# Fitting a two-helix minibinder to the YqgF nuclease

A tyrosine sits beside an arginine on a loop of our target, offering a binder both an aromatic ring and a hydroxyl group. The target is YqgF, a pre-16S rRNA-processing nuclease from Okeania.

Target sequence: MILGFDPGSQKCGIALMDREKKLHYHQVIESLEVVKTIKNLYQKFDIDLIVIGDQTTSKIWKQSLTKIISKTVPIIKIDERYSSLEARDRYWQMYPPQGIFRLIPLGMRIPPKPVDDIVAIILIERYLKNDSLYSRAISF

Starting minibinder, 67 residues: MKKLLKFFIKQFRESLKLEIKVYKEYIENPDEESEKYFKIVMDEAKKLSNFFKLIVKLKIKEKRRRQ

Predicted complex (target, then binder):
Amino acid sequence: MILGFDPGSQKCGIALMDREKKLHYHQVIESLEVVKTIKNLYQKFDIDLIVIGDQTTSKIWKQSLTKIISKTVPIIKIDERYSSLEARDRYWQMYPPQGIFRLIPLGMRIPPKPVDDIVAIILIERYLKNDSLYSRAISF
Amino acid sequence: MKKLLKFFIKQFRESLKLEIKVYKEYIENPDEESEKYFKIVMDEAKKLSNFFKLIVKLKIKEKRRRQ
């Protein structure tokens, strides 16, 4: 099972997806609680890979994660460019607009909730979509 | 009307933030795959301008009713 992680200063996105693209867990977690949450998920699920967004703080988060998971579990950076735009659109696919949001043009319909967990889903999907392209990013 | 206008202004502001984030990401590495995202945001920016004009028109009409 693959863990997706979108780190942030106040809130983080977490997702668990299997290699058949079935989503088992996704939540937006306060950054102070995220290490504990990942540790609990690691104990419950057979996590064999972690994908993390390619952000300036990813190095610090990687160091924190290696303290609570096996060193045999690889932690791979995934290109997260434009993932916020994709997550916006993905939110409305998952949660079709209701009420006042139906009055807003699609390109201006900003989700009312944080979408960091959806970004984490996108990171896993980017890894799975093209092993040759994203495998080249890992090799580089 | 006041609550609705406040909501539209918030959606406008948050849309600008996302647009700016995408522009920054494009400028950092303008490659061929990035072009589709840039085009999406450019088209949405044109629509955002039109939406802002509507917000201003609604605010002017609200002010005239109170006078």

The binder's two helices run from that tyrosine, Tyr82, past the target's Leu85 to a largely hydrophobic stretch between Ile100 and Ile110. Every structure and outcome here is a computed prediction, unverified by experiment. Each candidate is built from the parent sequence, meaning the best design so far, and compared with it.

## 1. Isoleucine in place of Glu25

Glu25, on the binder's first helix, rests against the target's Arg81 and Tyr82 and hydrogen-bonds to the tyrosine's backbone. Isoleucine here is a predicted loss for binding. It keeps only the Tyr82 packing, and nearby backbone hydrogen bonds disappear, suggesting that glutamate helps align this end.

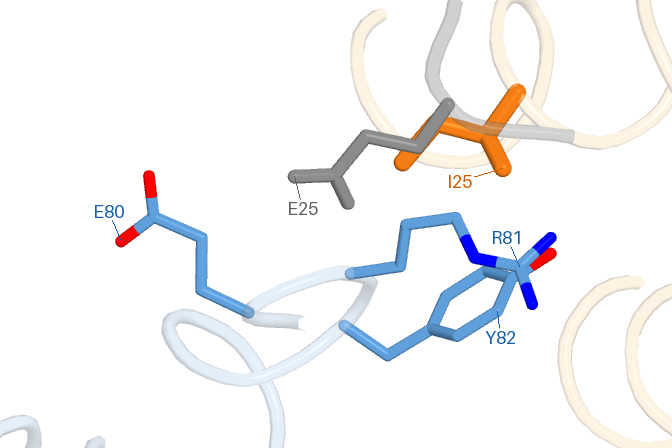
Isoleucine (orange) replaces Glu25 (gray) near the target's Glu80, Arg81 and Tyr82 (blue). In every panel, a dashed line is a polar contact in that particular model; the discussion ignores those that don't recur across predictions.

## 2. Asparagine in place of Lys21

Lys21 touches and hydrogen-bonds to the target's Ser84. Taken alone, the asparagine replacement is predicted to bind less tightly than the parent sequence. It makes no lasting contact, probably because it is too short.

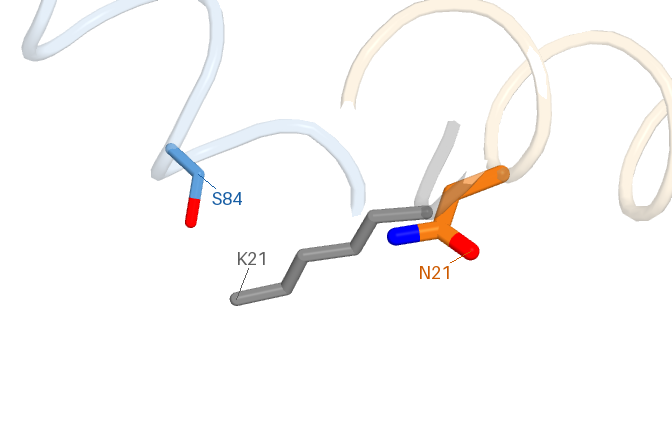
Asparagine replaces Lys21 near the target's Ser84.

## 3. Aspartate in place of Gln11, phenylalanine in place of Tyr26

Gln11 grazes the target's hydrophobic stretch, while Tyr26 hydrogen-bonds through its backbone to the target's Tyr82. The predicted outcome is a far looser binder. No reliable pose emerges, so contacts cannot tell us which replacement is responsible.

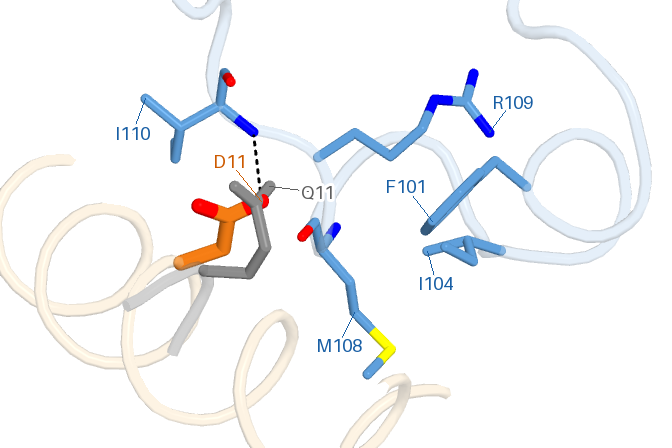
Aspartate replaces Gln11 near the target's Ile104, Met108 and Ile110.

## 4. Lysine in place of Phe7, glutamate in place of Val22

Phe7 nestles against the target's Ile100, Phe101 and Ile104, and Val22 against its Tyr82 and Leu85. Next to the parent sequence, this candidate is expected to bind far worse. Its placement is uncertain, plausibly because both replacements put charge on hydrophobic surfaces.

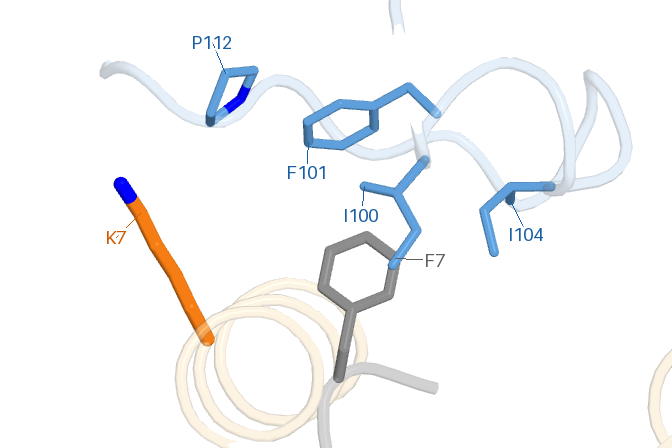
Lysine replaces Phe7, overlaid on the earlier pose near the target's Ile100, Phe101 and Ile104.

## 5. Glutamate in place of Lys47

Lys47, on the second helix, has no consistent target contact. The binder bearing glutamate outperforms the parent sequence in the predictions and takes its place. Glu47 only brushes the target's Pro105 and Met108, so direct contacts do not explain the gain.

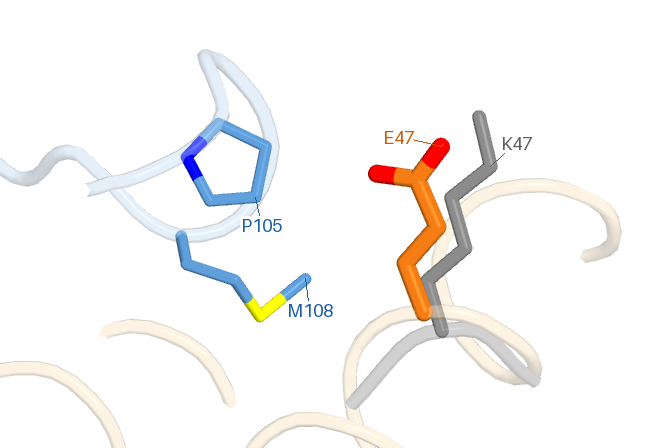
Glutamate replaces Lys47 near the target's Pro105 and Met108.

## 6. Replacements at Leu4, Glu25, Ile40 and Phe51

These become asparagine, lysine, threonine and tyrosine, respectively. Leu4 meets the target's Ile100, Glu25 holds its Arg81 and Tyr82, Ile40 skims its Leu85, and Phe51 covers its Met108. The resulting binder is modelled as far looser than the parent sequence. It has no dependable pose; repulsion between Lys25 and the target's Arg81 is one possible contributor.

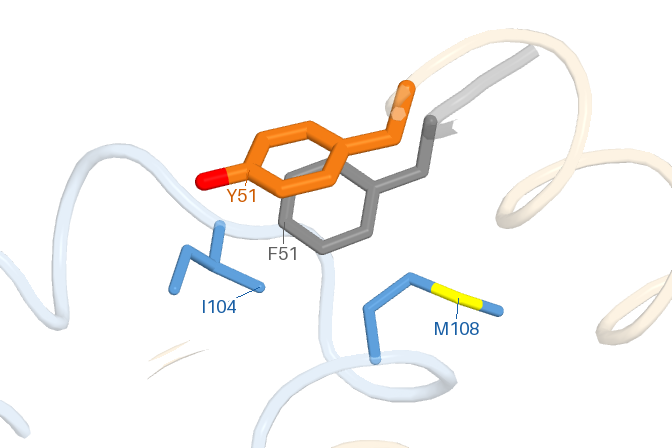
Tyrosine replaces Phe51, overlaid on the earlier pose near the target's Ile104 and Met108.

## 7. Tyrosine in place of Phe12

Phe12, on the first helix, makes no sustained target contact. Tyrosine is predicted to be binding-neutral and is not kept. It also stays clear of the target, which probably leaves its hydroxyl little to do.

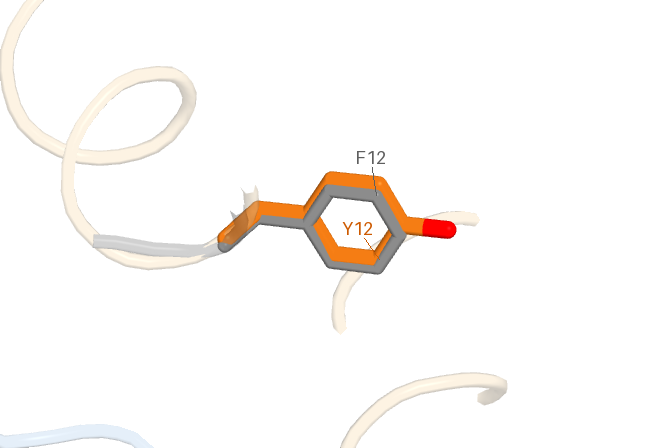
Tyrosine replaces Phe12, with no target residue close enough to draw.

## 8. Replacements at Gln11, Tyr37, Glu44 and Glu47

These become arginine, asparagine, proline and glycine, respectively. Gln11 now hydrogen-bonds to the target's backbone at Met108 and Ile110, Tyr37 engages its Tyr82 and Glu86, Glu44 forms a salt bridge with its Arg88, and Glu47 brushes its Pro105. Together, the replacements are predicted to weaken binding greatly. No clear pose results, perhaps because polar partners are lost while proline and glycine destabilize the second helix.

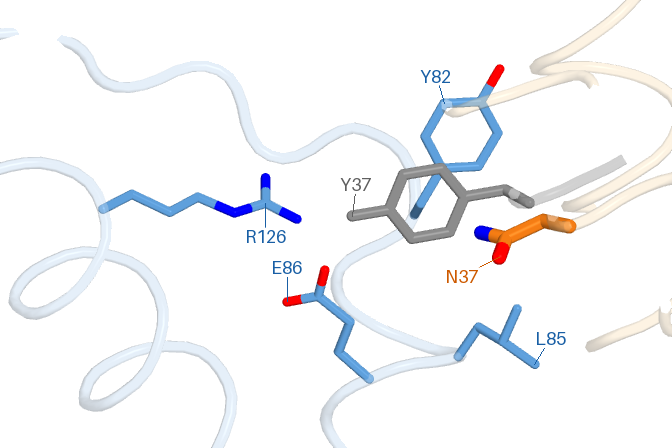
Asparagine replaces Tyr37, overlaid on the earlier pose near the target's Tyr82, Leu85 and Glu86.

## 9. Replacements at Ile9, Ser15, Val22 and Glu62

These become valine, glycine, threonine and tryptophan, respectively. Ser15 touches the target's Met108 and Ile110, and Val22 its Tyr82 and Leu85; the others lack steady contacts. The computed outcome is on par with the parent sequence, which stays. Gly15 makes only faint contact and Thr22 loses Leu85, but gains elsewhere, including a salt bridge from Glu19 to the target's Arg88, may compensate.

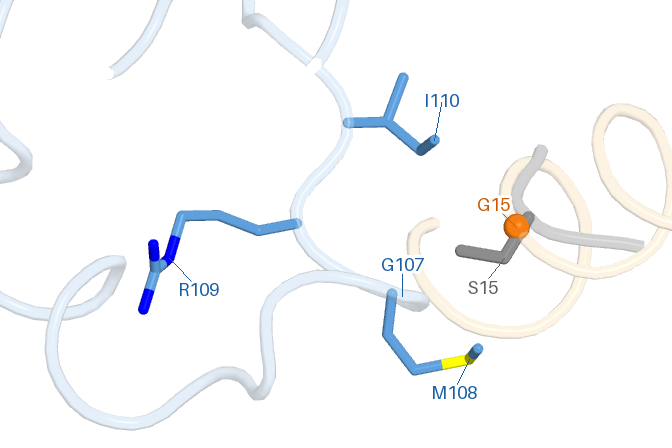
Glycine replaces Ser15 near the target's Gly107, Met108 and Ile110.

## 10. Replacements at Phe8, Leu18, Tyr26 and Glu44

These become isoleucine, alanine, leucine and phenylalanine, respectively. Phe8 grazes the target's Ile104, Leu18 sits among its Ser84, Leu85 and Arg88, Tyr26's backbone bonds to its Tyr82, and Glu44 pairs with its Arg88. Next to the parent sequence, predicted binding is far worse. The pose is unresolved, with lost central packing and a missing salt bridge both plausible causes.

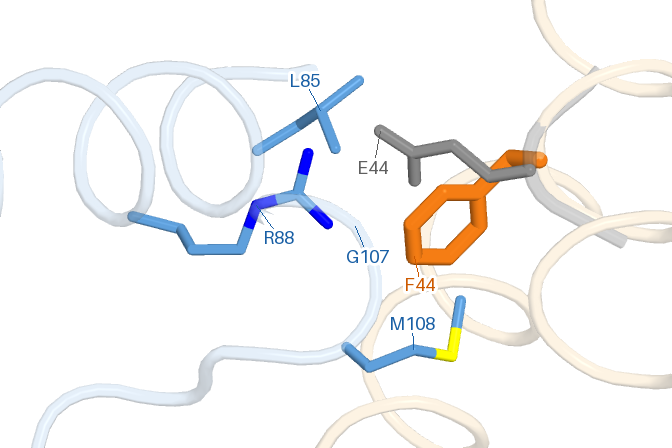
Phenylalanine replaces Glu44, overlaid on the earlier pose near the target's Leu85, Arg88 and Gly107.

## 11. Glutamine in place of Ile40, alanine in place of Leu48

On the second helix, Ile40 scarcely reaches the target's Leu85, while Leu48 leans on its Met108. The binder bearing both replacements is predicted to outperform the parent sequence and succeeds it. Gln40 lies against Leu85 and hydrogen-bonds to the target's Asp89, while Ala48 still meets Met108. Glutamine's polar tip may suit this edge, although neither replacement is tested alone.

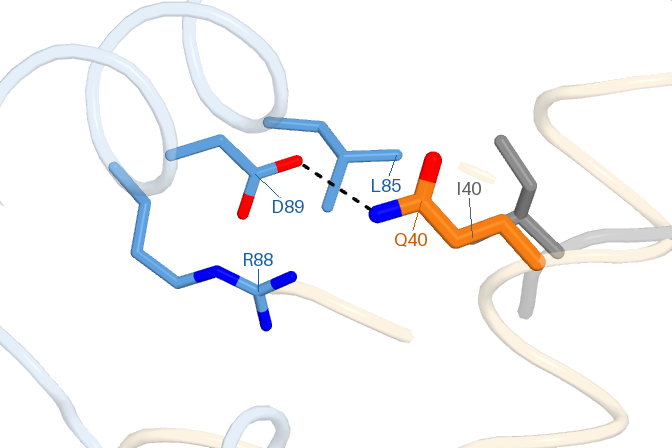
Glutamine replaces Ile40 near the target's Leu85, Arg88 and Asp89.

## 12. Tyrosine in place of Phe12, asparagine in place of Leu18

Phe12 now brushes the target's Met108, and Leu18 still sits among its Ser84, Leu85 and Arg88. This pair yields a far looser binder in the predictions. Tyr12 settles against Met108, but Asn18 loses all of leucine's packing. Since tyrosine alone was neutral earlier, the polar residue at position 18 is the likelier cause.

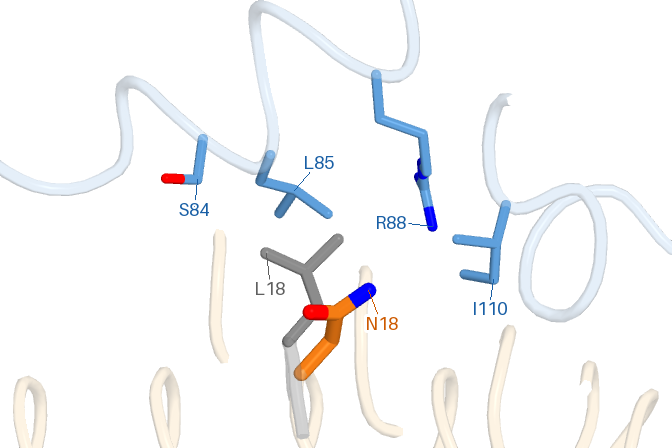
Asparagine replaces Leu18 near the target's Ser84, Leu85, Arg88 and Ile110.

## 13. Aspartate in place of Glu25, isoleucine in place of Val41

Glu25 holds the target's Arg81 and Tyr82, and Val41 presses on its Leu85. The pair is a predicted loss for binding. Asp25 preserves glutamate's contacts, whereas Ile41 hardly meets Leu85, hinting that exact size matters even in conservative replacements. Either could be responsible.

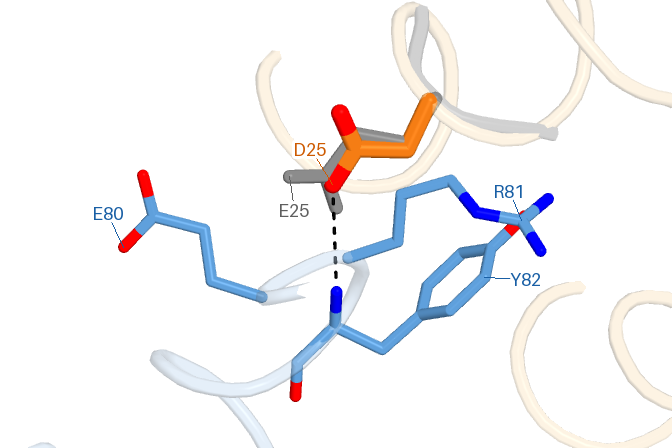
Aspartate replaces Glu25 near the target's Glu80, Arg81 and Tyr82.

## 14. Glutamate in place of Ser34

Ser34, early in the second helix, touches the target's Tyr82. Taken alone, this replacement is expected to bind about as tightly as the parent sequence and is not kept. Glu34 gains a salt bridge to the target's Arg81 but approaches its Asp79, so attraction and repulsion may cancel.

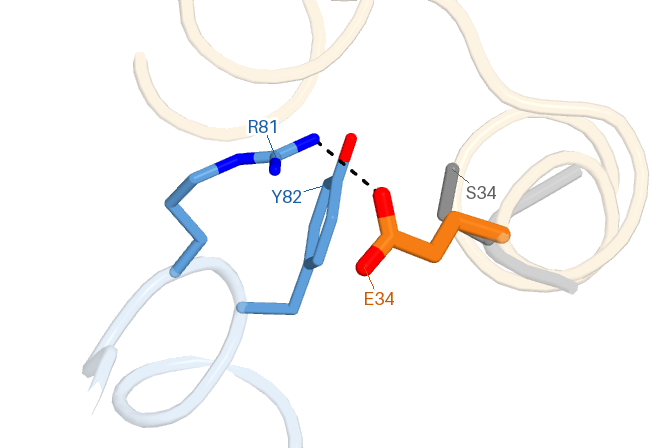
Glutamate replaces Ser34 near the target's Arg81 and Tyr82.

## 15. Glycine in place of both Gln11 and Ser34

Gln11 lies against the target's Ile104 and Met108 and bonds to its backbone, while Ser34 touches its Tyr82. The modelled outcome is much weaker binding. Both glycines make only glancing contact, and glutamine's hydrogen bonds vanish. Floppier helices may add to the cost.

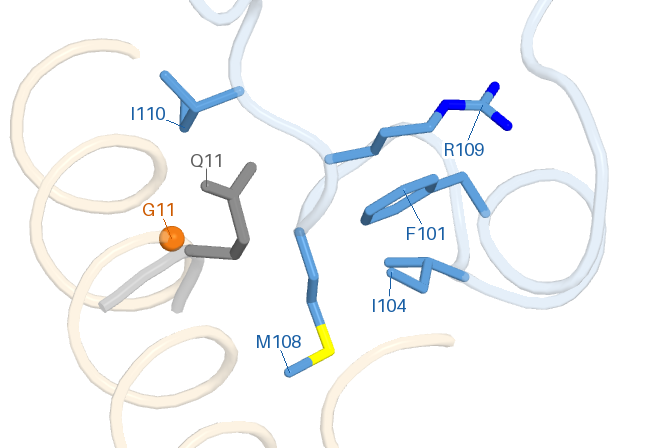
Glycine replaces Gln11 near the target's Ile104, Met108 and Ile110.

## 16. Replacements at Leu4, Phe12, Ser15 and Asn29

These become glutamine, tyrosine, glycine and glutamine, respectively. Leu4 skims the target's Ile100 and Leu103, Phe12 grazes its Met108, Ser15 meets its Ile110, and Asn29, in the binder's loop, touches its Arg81. Next to the parent sequence, this candidate is predicted to bind better, and it is carried forward.

Tyr12 and Phe8 now press on Met108, and Asp31 regains a salt bridge to Arg81. Gln29 keeps its contact, while Gln4 and Gly15 make little or none. Better coverage of Met108 may help, but no single replacement can be credited.

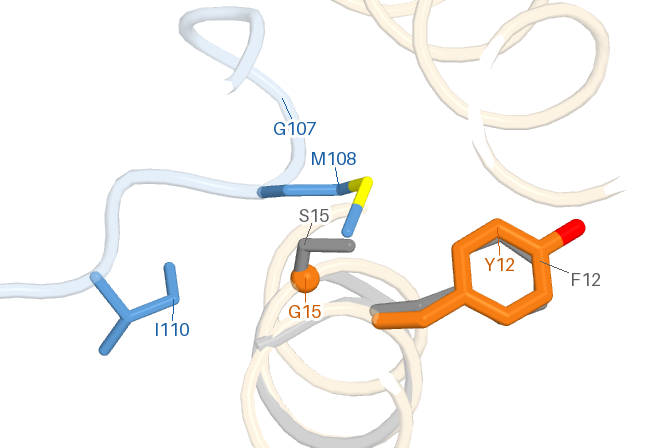
Glycine replaces Ser15 and tyrosine replaces Phe12 near the target's Gly107, Met108 and Ile110.

## 17. Tyrosine in place of Phe7

Phe7 spans the target's Ile100, Phe101 and Ile104. The binder bearing tyrosine performs like the parent sequence in the predictions and is not adopted. Tyr7 retains only Phe101, though new packing elsewhere may offset that.

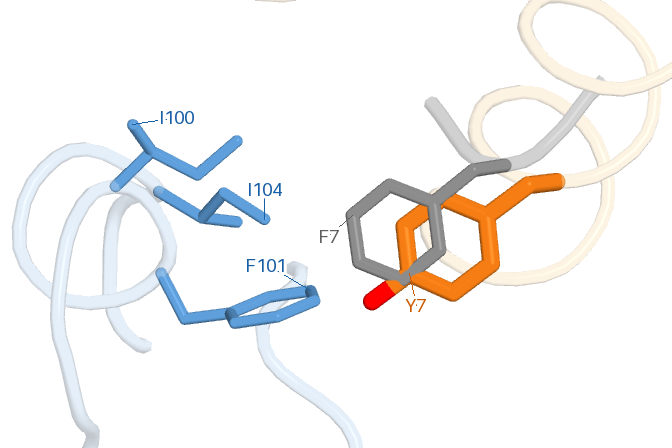
Tyrosine replaces Phe7 near the target's Ile100, Phe101 and Ile104.

## What this target wants

Candidate 16 is the best overall, with a confidently modelled interface and far better predicted binding than the start. It carries the replacements from candidates 5, 11 and 16.

Final sequence: MKKQLKFFIKQYREGLKLEIKVYKEYIEQPDEESEKYFKQVMDEAKEASNFFKLIVKLKIKEKRRRQ

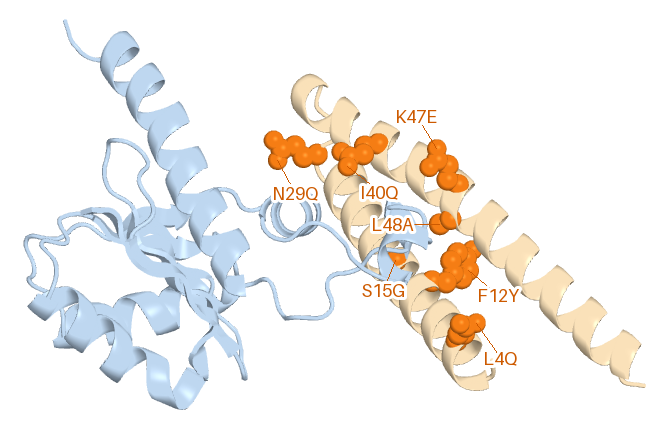
The final complex shows the target in pale blue and the binder in pale orange, with side chains changed from the start as orange spheres.

Along the target's hydrophobic stretch, the predictions favor aromatic binder residues at 7, 8, 12 and 51, with Gln11 reaching in to bond to the backbone. Nearby, they prefer glutamate to lysine at 47, and alanine suffices at 48.

In the middle, they favor the binder's Leu18, Val22 and Val41 around the target's Leu85, bordered by polar partners: Lys21 for the target's Ser84, Tyr37 for its Glu86, Gln40 for its Asp89 and Glu44 for its Arg88. At the target's Arg81 and Tyr82, they favor acidic binder residues at 25 and 31.

The predictions argue against charges on hydrophobic contacts, a small or polar residue at 18, and shortening the side chains at 11 and 21, although several of these warnings rest on combined replacements.